The target is a DUF6894 domain-containing protein from Hyphomicrobiales, and the sequence shown may be just one domain of it.

Target sequence: MPRFFFDTDDGNFRNLDDEGFELLSIEAARIEALDALPDMARNKLPAQDHRTYSVRVRDEAGTVVYSATLDLVGEWHIPRAGS

Starting minibinder sequence: MEEYLVKLKLKDGTEIEGRLRMRGEDSAVLKFRNGNKYYSIDSNGKIRENRSRFYQSVLKSKEEVISFIKSQKEVLEVTVEVLQ

A model of the two together, with the target as the first chain:
Amino acid sequence: MPRFFFDTDDGNFRNLDDEGFELLSIEAARIEALDALPDMARNKLPAQDHRTYSVRVRDEAGTVVYSATLDLVGEWHIPRAGS
Amino acid sequence: MEEYLVKLKLKDGTEIEGRLRMRGEDSAVLKFRNGNKYYSIDSNGKIRENRSRFYQSVLKSKEEVISFIKSQKEVLEVTVEVLQ
Repeated sequence: MPRFFFDTDDGNFRNLDDEGFELLSIEAARIEALDALPDMARNKLPAQDHRTYSVRVRDEAGTVVYSATLDLVGEWHIPRAGS
Repeated sequence: MEEYLVKLKLKDGTEIEGRLRMRGEDSAVLKFRNGNKYYSIDSNGKIRENRSRFYQSVLKSKEEVISFIKSQKEVLEVTVEVLQ
């Protein structure tokens, strides 16, 4: 079975996957990558109105074959900046 | 590279085990498993079931990891064994 490597960034920590996982297909790897985004968001509370969670899938050759980003974007609709 | 087998027994009877892997002097990676279910530790120290099989908690040190786990209210027992 092909092996894929999942590099993650939760906005504070970057983790480069050196172990990898054997999966049936690249589509299975895509599903695993998408599933990791909610795990990261739940485990790392947002500090600001903007937080980016990302995952990159590499094959055994080191080629990035898939990536996904989950963005939290908050916005005030009232004046907030004091002076 | 030092690796440890960490076994947890939770108050609800759940038993999970994980591999603690040191990444140099100031970071550790930890993931727990029970059968086909995977778990990680959130920023508040709670053990959460993951959707993904690969996601791992990134922690600062072995001593901090063990102390952190032992301080969790849902954790009844902690066993740590060296893997070589």

The site centres on a helical stretch of the target, with acidic E32, D35 and D39, nonpolar A36, P38 and M40, and then R42 and N43. Around it lie strand residues such as F6, F13 and N15, and loop residues such as D18, E19, F21 and K44.

All structures and rankings here are computed, and no experiment supports them. Each variant is made from the best design so far, called the reference, and compared with it. Mutations always refer to the binder.

What happens when the starting design receives R23E and Q56V, both in loops?

Prediction: The variant ranks worse. In the reference, R23 forms a salt bridge with target D18, while Q56 only grazes target N15. Glutamate would turn that attraction into repulsion, a plausible cause, but the variant cannot be placed reliably on the target and Q56V may contribute. Neither mutation is kept.

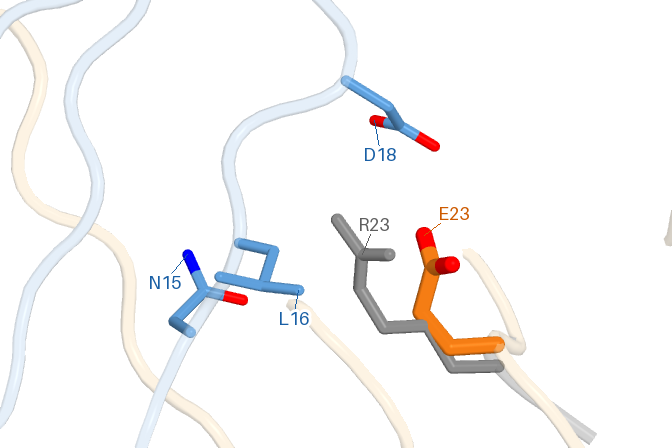
R23E overlaid on the reference pose near target N15, L16 and D18, with the old side chain gray, the new one orange and target residues blue. Only one of the repeated predictions is pictured each time, with dashes for its possible hydrogen bonds; some don't hold up in repeat predictions, and the text doesn't count them.

How does the binder fare with N34G in its third strand and N50G in a loop?

Prediction: Computed binding goes down sharply, so the reference stays. N34 has no stable contact with the target, whereas N50 rests against target D39 and hydrogen bonds to target R42. Glycine has no side chain to do either job and also loosens the backbone. Either effect could explain why no dependable complex emerges.

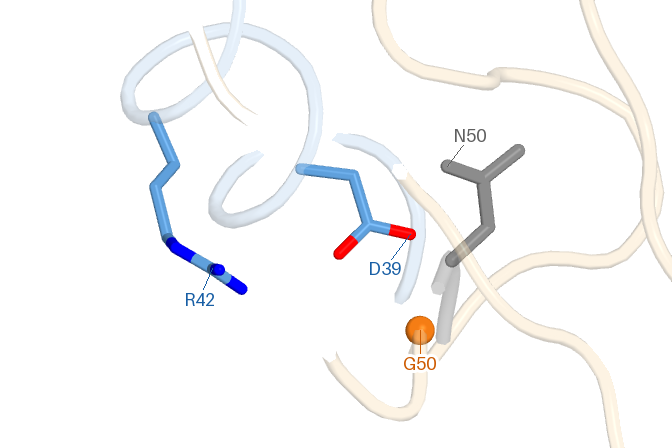
N50G beside target D39 and R42.

What about S57E and L59F, both in the sixth strand?

Prediction: This variant ranks far higher and becomes the reference. Neither old residue engages the target steadily. Now E57 lies against target N43 and K44, its carboxylate forming a salt bridge with the lysine, and F59 brushes target F13 and K44.

Elsewhere, binder S40, D42 and S43 gain contacts with target R42, while binder S52 loses its side-chain hydrogen bond to target D39, and binder R53 and Y55 lose their packing against target E32 and N43, respectively. Drawing another strand into the interface probably helps, though the gain belongs to the pair of mutations.

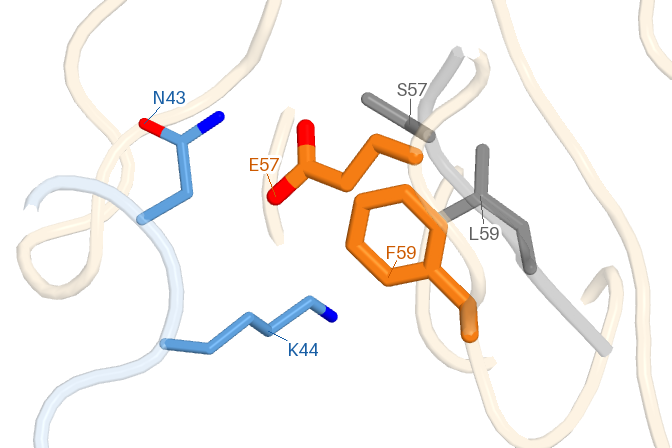
S57E and L59F with target N43 and K44.

Does it matter if the loop takes N50S alone?

Prediction: The mutation is predicted to weaken binding greatly and is dropped. N50 sits against target D39 and hydrogen bonds to target R42, but with serine the binder has no well-defined position. Serine is also polar, yet shorter, which suggests that the reach and shape of the asparagine amide matter.

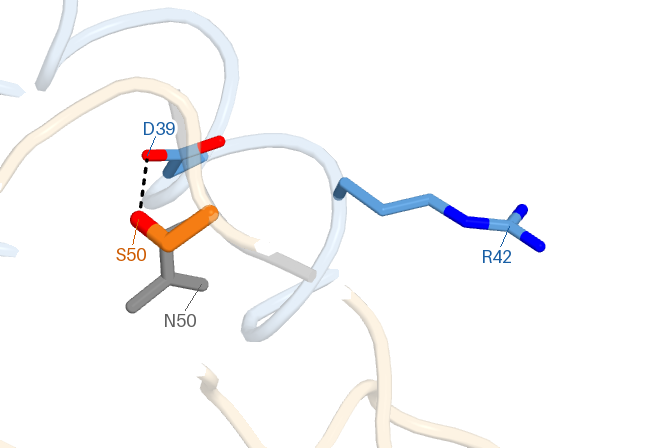
N50S next to target D39 and R42.

Further along that loop, what does S52Y do?

Prediction: It ranks far lower, and serine stays. S52 nestles against target D35 and A36, with a backbone hydrogen bond to target D39. The tyrosine variant yields no trustworthy complex, probably because a large ring has no room where the loop runs so close to the helix.

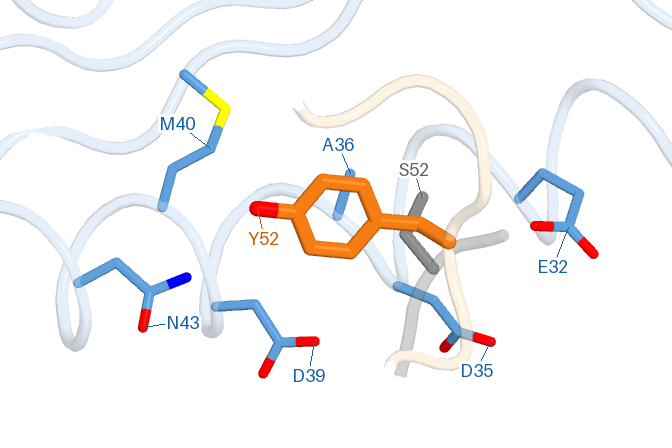
S52Y among target E32, D35, A36, D39, M40 and N43.

How do the loop mutations S52H and Y55W work out together?

Prediction: They are predicted to diminish binding severely, and both are discarded. In the reference, S52 lies close to the target helix and Y55 leans on target D39 and M40. Both replacements add bulk, so crowding is a reasonable inference, although the variant's placement is too uncertain to show it.

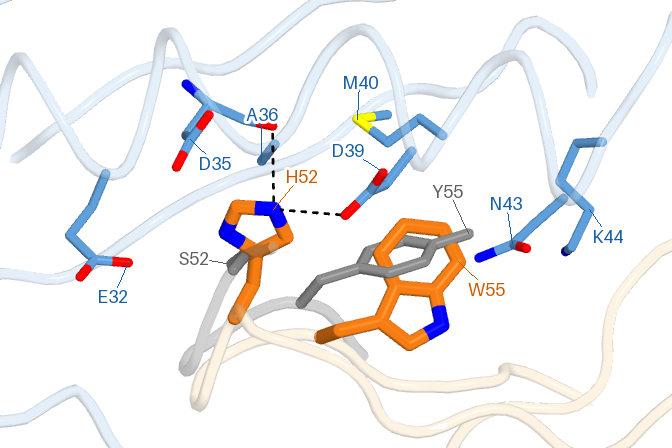
S52H and Y55W with target E32, D35, A36, D39, M40, N43 and K44.

And if Y55W is paired with S52N?

Prediction: This too ranks far worse, with no settled binding geometry, and the reference is unchanged. Even asparagine may be too large for the spot beside target D35 and A36. Alternatively, tryptophan may fit poorly over target D39 and M40. Since Y55W appears in both pairs, its own cost remains unknown.

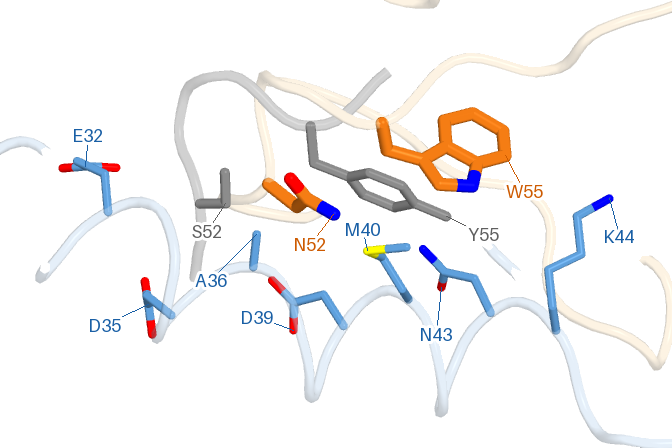
S52N and Y55W with target E32, D35, A36, D39, M40, N43 and K44.

What follows from E49D in the fifth strand together with Y55E?

Prediction: Computed binding falls steeply, and neither is carried forward. E49 bonds to target R42 through its backbone, which aspartate could in principle still do. Y55E, however, replaces the ring covering target D39 and M40 with a negative charge beside an acidic helix. That looks the likelier cause, but there is no reliable structure of the variant and the mutations are not separated.

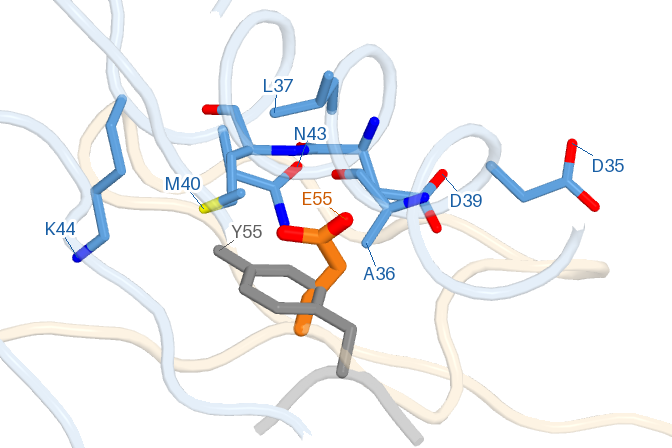
Y55E overlaid on the reference pose, with target D35, A36, L37, D39, M40, N43 and K44.

In the sixth strand, what is the effect of F59E?

Prediction: The variant ranks far lower, so F59 remains. The ring makes only glancing contact with target F13 and K44, yet with glutamate the binder finds no convincing position, despite the nearby lysine. Such light contacts do not explain so large a drop. A hydrophobic residue here may support the binder's own strand.

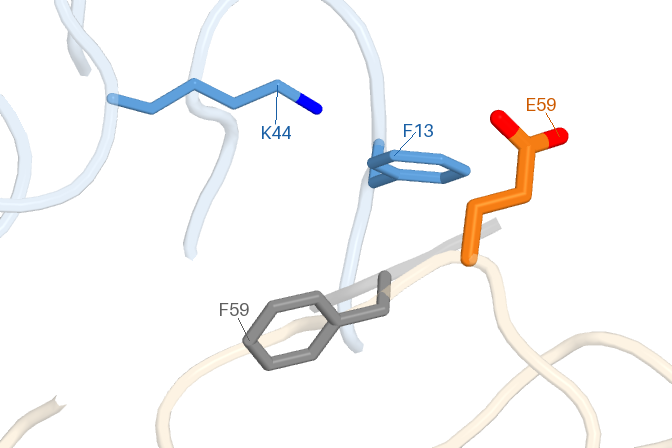
F59E near target F13 and K44.

Suppose the loop carries two new aromatic rings, N50Y and S52F. What then?

Prediction: Computed binding goes down a long way, and the pair is set aside. The mutations remove both the amide that bonds to target R42 and the small side chain beside target D35 and A36. No clear binding mode remains, consistent with the single mutations at these positions.

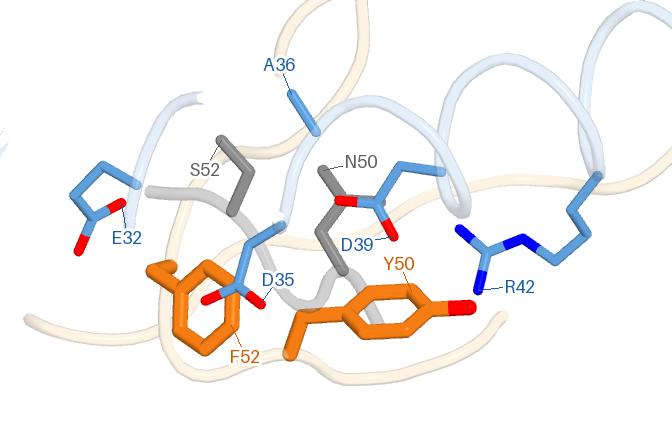
S52F and N50Y overlaid on the reference pose, with target E32, D35, A36, D39 and R42.

Where does a variant with the loop mutations R23W and N50H rank?

Prediction: It ranks far below the reference, which stays. There, R23 hydrogen bonds to target N15 and the backbone of target L16, besides pairing with target D18. The variant's contacts cannot be assigned with confidence. Histidine may fail to reproduce the fit of N50 against target D39 and R42, though the bulky tryptophan could also be responsible.

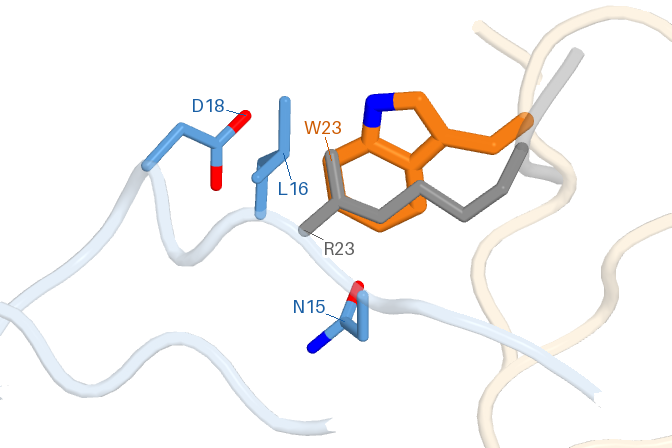
R23W overlaid on the reference pose near target N15, L16 and D18.

What comes of R23P in a loop with V58S in the sixth strand?

Prediction: Together they are predicted to strengthen binding, and this variant becomes the reference. P23 gives up the arginine's hydrogen bonds and salt bridge and merely skims target N15. S58, like the valine before it, touches target F13 and bonds through its backbone to target K44. Binder F54 also loses contact with target F21.

These contacts do not explain the gain. Proline might stiffen its loop usefully, but neither mutation is tested alone. The salt bridge from position 23 is evidently dispensable in this design.

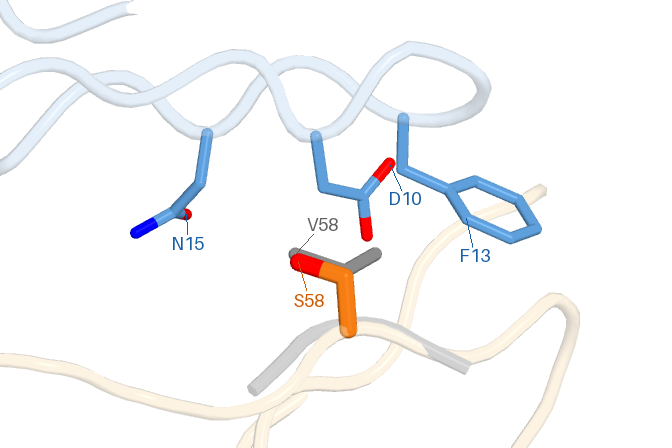
V58S with target D10, F13 and N15.

How does this reference respond to F59K?

Prediction: It ranks far worse with lysine, and phenylalanine is retained. The light touch on target F13 and K44 gives way to an uncertain complex. Repulsion from K44 cannot account for both this result and F59E, so loss of hydrophobic character is the more consistent inference.

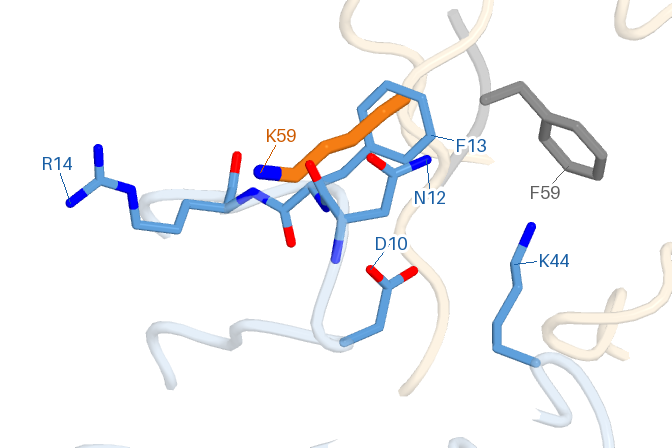
F59K overlaid on the reference pose, with target D10, N12, F13, R14 and K44.

What do the loop mutations P23T and F54N bring?

Prediction: They are predicted to weaken binding greatly and are not kept. P23 hardly meets the target, but F54 sits in a largely nonpolar patch formed by target F6, E32, A33, A36 and V55. A polar amide probably suits that patch poorly, although losing proline may also matter. The variant has no dependable placement.

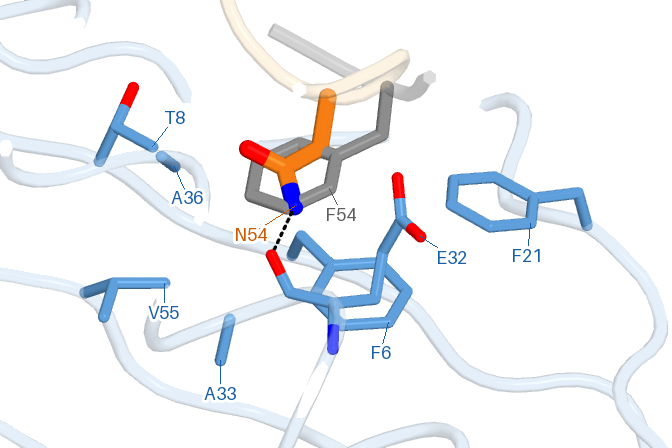
F54N among target F6, T8, F21, E32, A33, A36 and V55.

What happens with the single loop mutation R51V?

Prediction: Computed binding drops heavily, so arginine stays. R51 stretches along target D35 and P38, forms a salt bridge with D35 and bonds through its backbone to target D39. Short, branched valine offers neither the reach nor the charge, which likely explains why the binder no longer settles in a defined position.

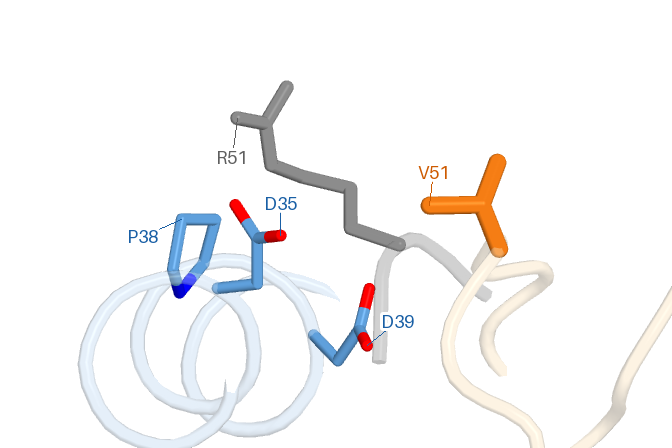
R51V overlaid on the reference pose beside target D35, P38 and D39.

In the same loop, how does F54I fare?

Prediction: It ranks higher and becomes the reference. I54 keeps the contacts with target F6 and E32, gives up target A33, A36 and V55, and picks up target F21. Binder S52 gains hydrogen bonds to the side chain and backbone of target E32. Meanwhile, binder E57 loses its salt bridge with target K44, and binder S58 its contact with target F13. A smaller side chain that is still hydrophobic may let the loop seat better against the helix.

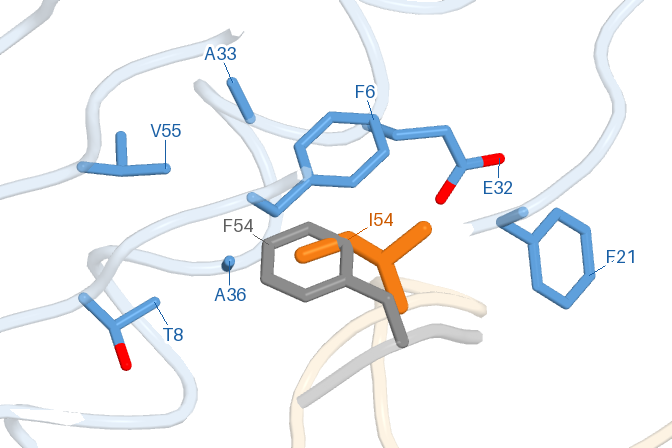
F54I among target F6, T8, F21, E32, A33, A36 and V55.

What results from R21P in the second strand combined with N50G?

Prediction: The variant ranks far lower and is rejected, with no reliable complex to inspect. In the reference, R21 forms salt bridges with target D18 and E19, and N50 engages target D39 and R42. Both side chains are lost, and proline may also disrupt the strand, so the cost cannot be divided between them.

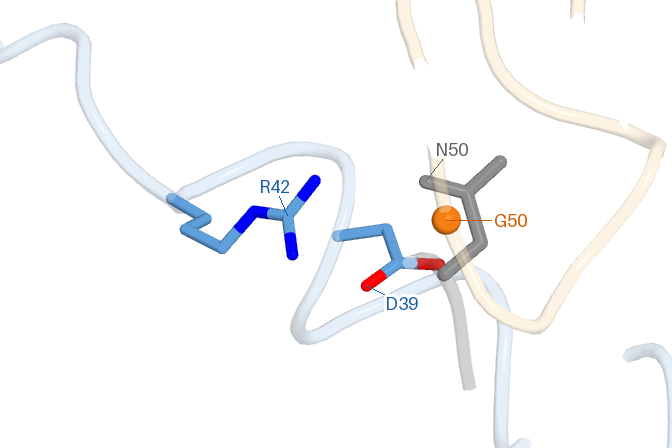
N50G with target D39 and R42.

The best design overall carries R23P, F54I, S57E, V58S and L59F. It ranks far better than the start, and its interface is predicted with confidence.

Final sequence: MEEYLVKLKLKDGTEIEGRLRMPGEDSAVLKFRNGNKYYSIDSNGKIRENRSRIYQESFKSKEEVISFIKSQKEVLEVTVEVLQ

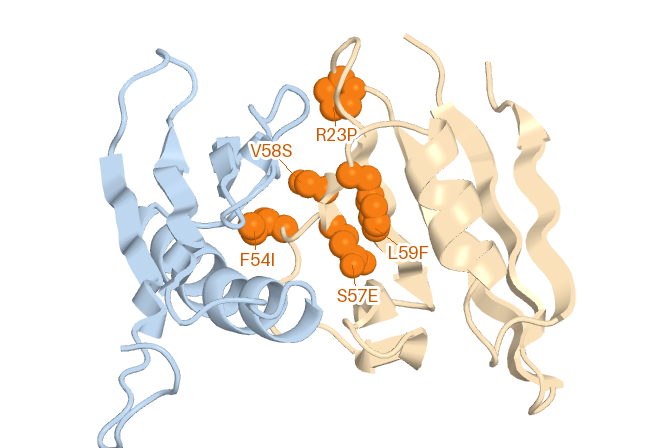
The whole final complex, with the target pale blue, the binder pale orange and the side chains that differ from the start as orange spheres.

So what does this target want from a binder? The predictions favor a loop, binder positions 50 to 55, fitted closely to the target helix. Single mutations support asparagine at 50 to reach target R42, arginine at 51 to pair with target D35, a small serine at 52, and isoleucine over phenylalanine at 54, against target F6 and F21. Binder R53 pairs with target E32, binder Y55 covers target D39 and M40, and binder R21 meets target D18 and E19, though their individual contributions are untested.

In the sixth strand, the predictions favor a hydrophobic residue at 59. Glutamate at 57 and serine at 58, near target N43 and K44, are favored only as members of mutation pairs, as is proline at 23. The predictions argue against bulk at 52, replacing N50 or R51, and either charge at 59, and less directly against a polar side chain at 54 or an acidic one at 55.